The site on Glr4293, a protein from Gloeobacter, poses a problem of mixed chemistry. Aromatic rings and leucines lie among histidines and charged side chains, so a binder has to cover greasy surface while accommodating the polar groups beside it. The starting point was a helical minibinder of 67 residues. All structures and binding effects here were computed with a model, and none was measured.

Target: MQYLAVAYTRDIPAGRVYPVLVGGRELILVRDGQDNVYALDGLCPHRHLPLAGAEVWKGVLECPWHHFQYDVRTGENLYPRRVYPAQLAARLGDHVRPLRIYPVRTVDEQIQVGMPEAGGTPRFP

Starting binder: QSEMEKLAKKRFAELSKVLDGTPEEAFEFIKRASKELASKVKNSDDARLAEAFRANALFIYDVFFNQ

Modelled complex:
């Protein structure tokens, strides 16, 4: 695990995602109303499309493409995955998987994201 | 769980069965269900859920009938 500096808290607008490139990966940063910062994959799970431009409210990230809603703290697909019957969710497979999340720490308002060390095998989404 | 979420859950369960039928039946169901949810919007949270239902149902339609 290697922490990389990626932004300052002041750079992250409220209510919208902040795209960053960290160790060659596209991520997004999200700041909540209490200045906690979260880091998630920058591509949506269901079509691998950019989450740049996604809205965030009340800890919920909404994908702009198909309006899937995710918990910014856990990456869990909150809507509509939670309201699908299990059979439908199974048939949709990877389209409804959670967003990958990354560890974040803040040092004097500098945001640092924990990334797998170079040379490790990346986990597939 | 809001009343809008409960309604969406019920309509997704019905959609799951309708997807085994024809594309025309599935599309017509999606139109009717989306209109129903839209008609019951009472606030901005409901509006987001109703739009998400419509967009998600159309995505599901595409997965089952266009992929």

Every mutation was made in the binder, and each variant was compared with the parent sequence, the best design up to that point.

## Round 1: F12Y, R48A

In the binder's first helix, F12 packed against the target's P80, V83 and Y84. In its third, R48 formed salt bridges with the target's E55 and E62 and leaned on W57. Changing them to tyrosine and alanine was predicted to impair binding. No reliable pose emerged. Losing the salt bridges was a plausible cause, though the added hydroxyl could also have mattered.

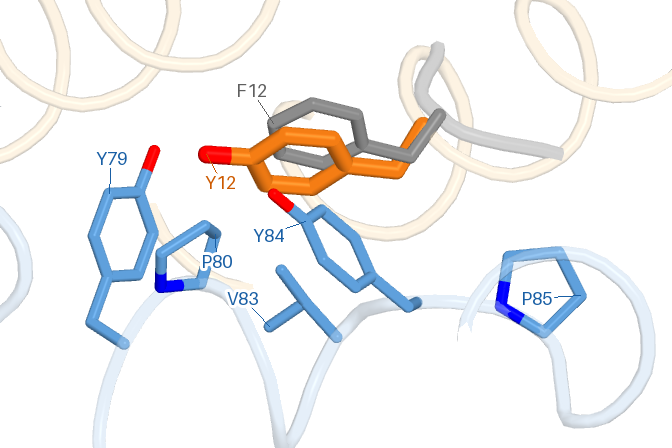
F12Y overlaid on the parent's pose near target Y79, P80, V83 and Y84, with the old side chain gray, the new one orange and target residues blue. Throughout, dashed lines are the polar contacts of just the one model drawn; the description keeps to bonds found in a majority of the models.

## Round 2: Q1R, L19M, R48Y, I60L

Besides R48, this round changed Q1, which had no lasting contact, L19, which grazed target L88, and I60, which sat against target Y84, L88 and L92. Estimated affinity was lower than the parent's, and the binder could not be placed with confidence. Tyrosine lacks arginine's charge, but any of the mutations might have contributed.

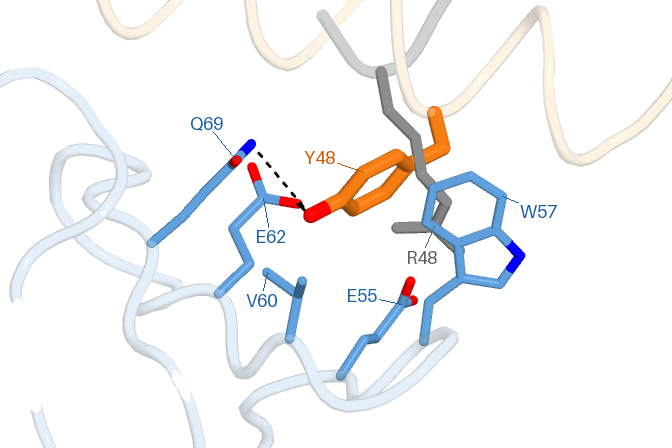
R48Y beside target E55, W57 and E62.

## Round 3: R11Q

R11, in the first helix, had no steady partner on the target. The variant's modelled binding was judged about equivalent, so the parent stayed. Glutamine found no partner either, suggesting that this charge mattered little to the interface.

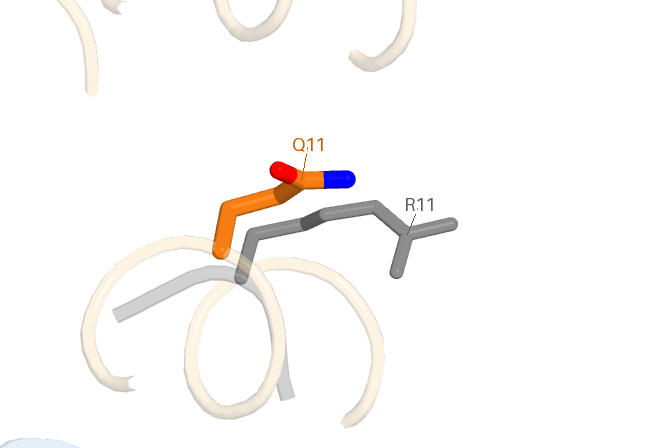
R11Q, with no target residue close enough to draw.

## Round 4: L19E, A52V

L19 lay at the edge of target L88, while A52, in the third helix, rested on target Y79. Predicted binding worsened, and the pose became uncertain. A charge beside leucine or a branched side chain crowding the tyrosine could each explain it.

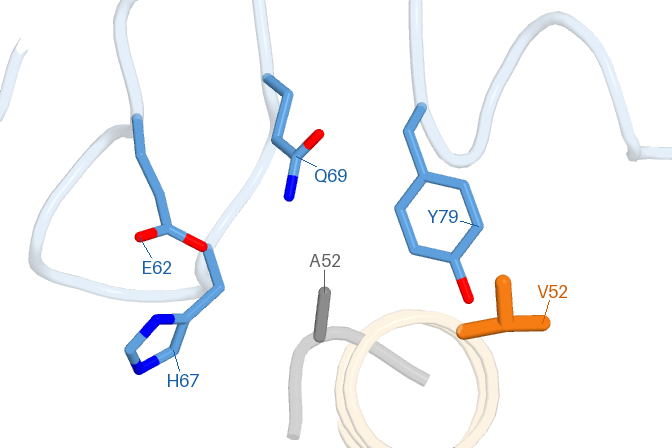
A52V overlaid on the parent's pose near target H67 and Y79.

## Round 5: E36R, D45L, L49E, N56Q

E36, in the second helix, had no stable contact, and D45 paired with target K58. L49 packed on target Y79 and made a backbone hydrogen bond to it. N56 hydrogen-bonded to the target's H66 backbone and touched F68 and P80. The variant showed poorer computed binding, without a dependable pose. It gave up both an acidic and a hydrophobic contact residue, so the cause could not be isolated.

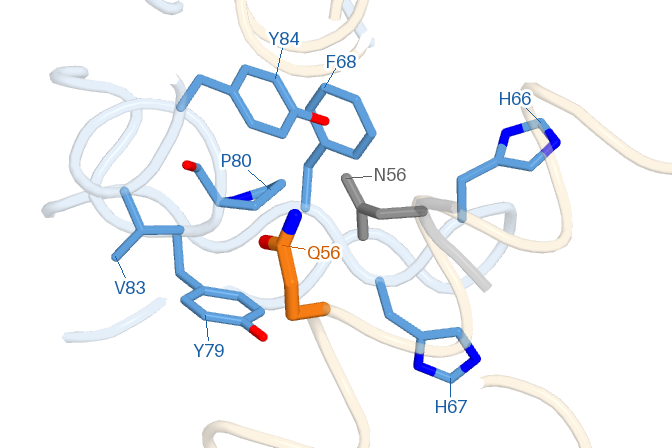
N56Q overlaid on the parent's pose among target H66, H67, F68, Y79 and Y84.

## Round 6: N56L, F59M

One helical turn beyond N56, F59 nestled among the target's H46, R47, H66, F68 and H95. Introducing both mutations decreased predicted affinity and left the placement unresolved. Leucine's side chain cannot hydrogen-bond, which may have been costly at 56, but methionine's effect was not separated from it.

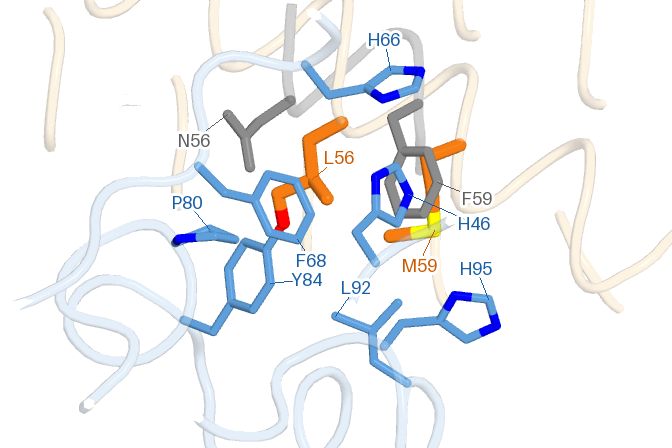
F59M and N56L near target H46, H66, F68 and Y84.

## Round 7: A8I

A8, in the first helix, touched target Y79. Replacing it with isoleucine had no net effect on modelled binding, and the parent was retained. The larger side chain reached target V83 as well as Y79. Apparently there was room here, but little reward for filling it.

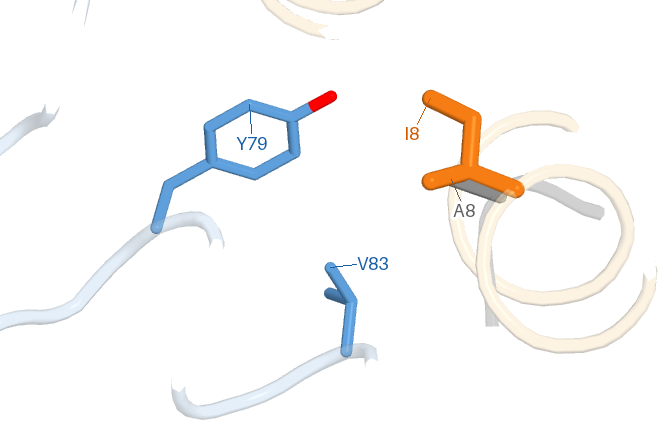
A8I beside target Y79 and V83.

## Round 8: D20Y, N56R, F59N, I60M

D20, in the first helix, formed a salt bridge with target R91, while N56, F59 and I60 covered the target's surface from H66 and F68 across to L92. Affinity was estimated to fall below the parent's, and no trustworthy pose was found. Removing a salt bridge while making the central patch more polar may have been too disruptive.

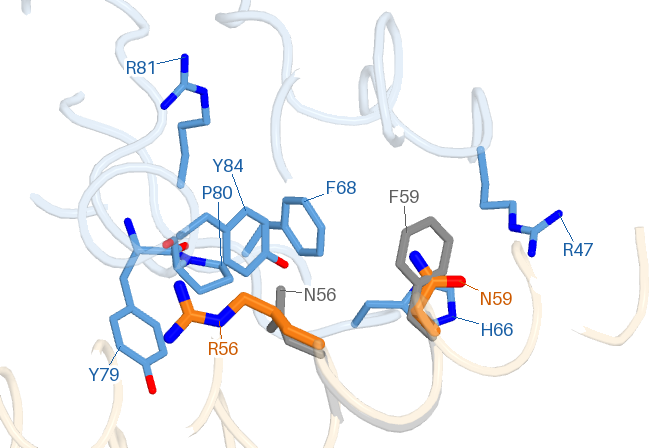
F59N and N56R overlaid on the parent's pose near target R47, H66, F68 and Y84.

## Round 9: S16A, E51D, N56Q, I60D

S16, in the first helix, brushed the target's P85, Q87, L88 and R91, and E51, in the third, just reached H67. N56 and I60 occupied the center of the interface. Computed binding was judged worse, with the pose in doubt. Aspartate at 60 was a likely suspect, since burying a charge against leucines is expensive.

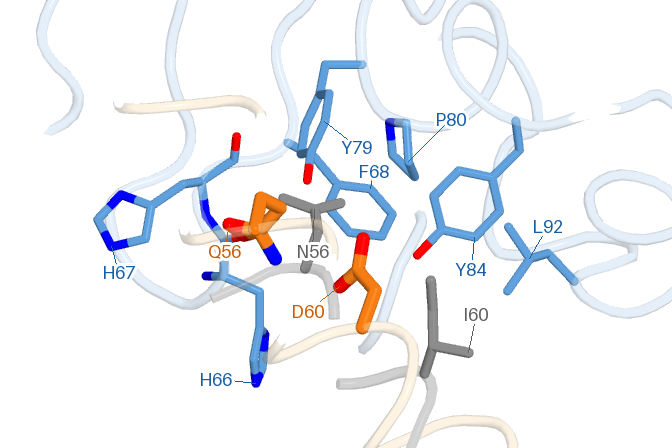
N56Q and I60D near target H66, F68, Y84 and L92.

## Round 10: N56Y

This time only N56 changed, the residue bonded to the target's H66 backbone. Predicted binding worsened, and the model offered no firm pose. Tyrosine was probably too bulky and rigid for this space, with its hydroxyl poorly placed to stand in for an amide.

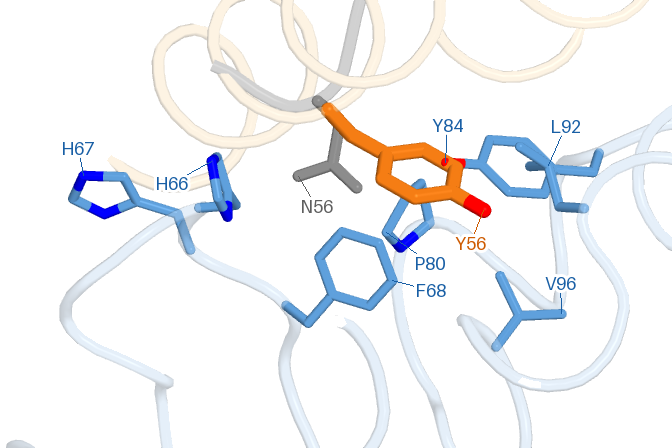
N56Y overlaid on the parent's pose among target H66, F68, P80 and Y84.

## Round 11: E51Q

E51 made only glancing contact with target H67. The variant showed better modelled binding and became the parent sequence. Q51 packed against H67 and hydrogen-bonded to it, although binder F59 lost touch with target R47. A neutral amide may have suited this spot because the target's acidic E62 lay nearby.

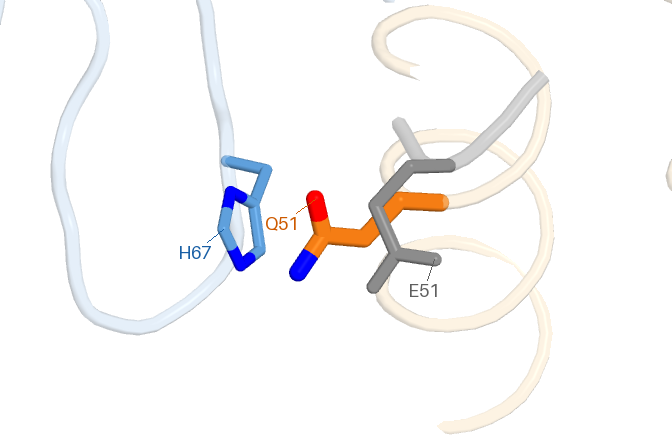
E51Q beside target H67.

## Round 12: S16N, N56Q

In the new parent, S16 skimmed the target's P85, L88 and R91, and N56 packed on F68 and P80 without a steady hydrogen bond. Introducing the pair greatly increased predicted affinity, and both were carried forward.

N16 hydrogen-bonded to target Q87 and R91 and packed on L88. Q56 bonded to the target's H66 and H67 backbone and to Y84, while lying against F68 and Y79. Elsewhere, binder E5 gained a salt bridge with target R82, while binder F12 and F64 lost contact with target P80 and L88, respectively.

Longer polar side chains probably reached partners that the shorter ones missed, though neither mutation could claim the gain alone. N56Q had also appeared in rounds 5 and 9, where its companions may have masked any benefit.

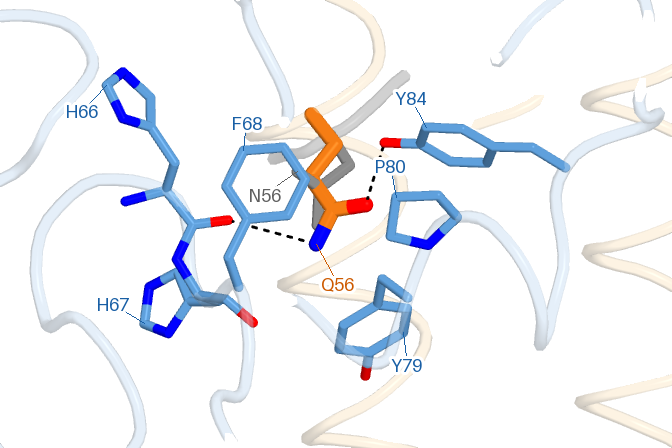
N56Q among target H66, H67, F68, Y79 and Y84.

## Round 13: A8V, N43S, Q51K, F59M

A8 now barely reached target V83, and N43, in a loop, had no steady contact. Q51 hydrogen-bonded to target H67, and F59 lay against H46, H66, F68 and H95. Together the mutations were predicted to enhance binding, and all entered the parent sequence.

V8 packed on V83, while S43 stayed clear of the target. K51 still touched H67 without the hydrogen bond, and M59 kept the ring's partners except H95. Added packing or a positive charge near the target's acids might have helped, but the contacts did not single out a cause.

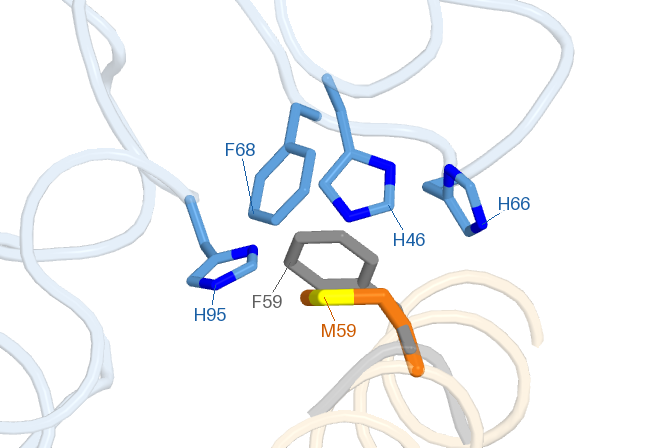
F59M near target H46, H66, F68 and H95.

## Round 14: F12Y, D20Y, R48W, Q56F

F12 packed on the target's V83, Y84 and L88. D20 and R48 held their salt bridges, and Q56 bonded to the target's H66 backbone and Y84. Estimated affinity was far lower than the parent's, with no credible pose. Aromatic rings had replaced several polar anchors at once, which likely explained the size of the loss.

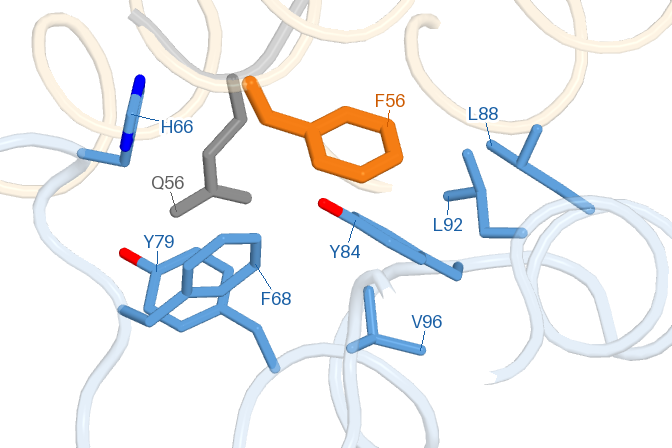
Q56F overlaid on the parent's pose near target H66, F68, Y79 and Y84.

## Round 15: R48N

R48 bridged the target's E55 and E62 and lay against W57. With this lone mutation, computed binding was judged worse, so the parent stood. N48 made no lasting target contact. Asparagine is short and neutral, which suggested that arginine's reach and charge mattered, consistent with the losses in rounds 1, 2 and 14.

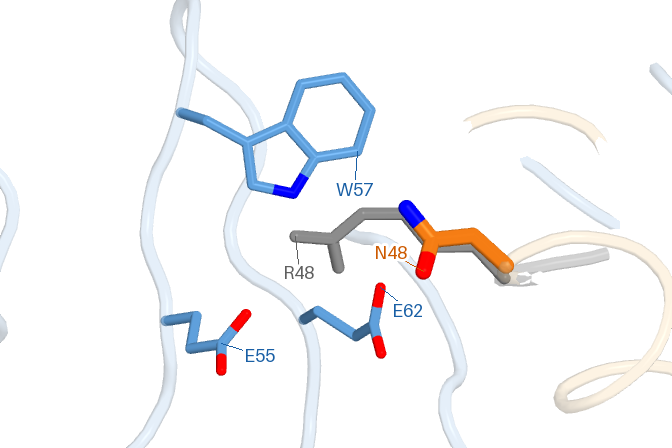
R48N near target E55, W57 and E62.

## Round 16: K10N

K10, in the first helix, had no persistent contact with the target. Predicted binding improved, and the mutation was kept. N10 had no partner either. Elsewhere, binder N16 gained packing on target Q87, and binder A52 lost it on target Y79. These shifts did not clearly explain the gain.

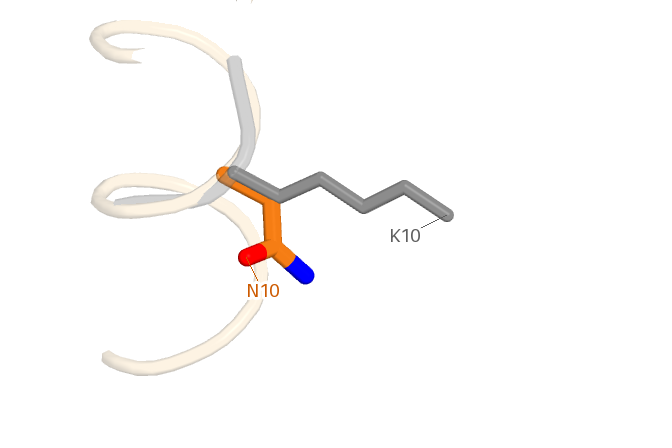
K10N, with no target residue within drawing range.

## What this target wants

The best design came from round 16 and differed from the start by A8V, K10N, S16N, N43S, E51K, N56Q and F59M. Its predicted binding was far better than the starting binder's, and its interface was modelled with confidence.

Final binder: QSEMEKLVKNRFAELNKVLDGTPEEAFEFIKRASKELASKVKSSDDARLAKAFRAQALMIYDVFFNQ

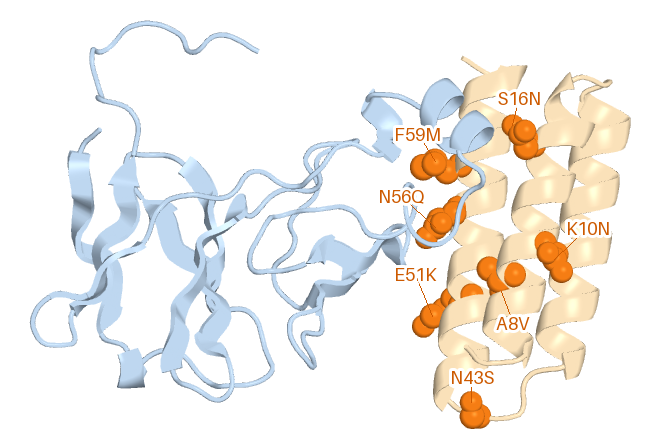
The final complex, with the target pale blue, the binder pale orange and side chains that differ from the start as orange spheres.

The predictions favored arginine at binder position 48, facing the target's E55, E62 and W57. They also favored amides at 16 and 56 as a pair, with asparagine reaching target Q87 and R91, and glutamine reaching Y84 and the backbone of H66 and H67. Beside target H67, position 51 did better with glutamine, or with lysine alongside other mutations, than with an acid.

Hydrophobic side chains carried much of the rest: binder F12 on target Y79, V83, Y84 and L88, M59 on H46, H66 and F68, and I60 on L88 and L92. Binder D20 kept its salt bridge with target R91. The case for retaining F12, D20 and I60 was less direct, because they were only ever changed in combinations.

The clearest things to avoid, by these predictions, were a short neutral side chain at 48 and a bulky ring at 56. Combinations that put a charge at 60 or traded polar anchors for aromatics also fared poorly in the model.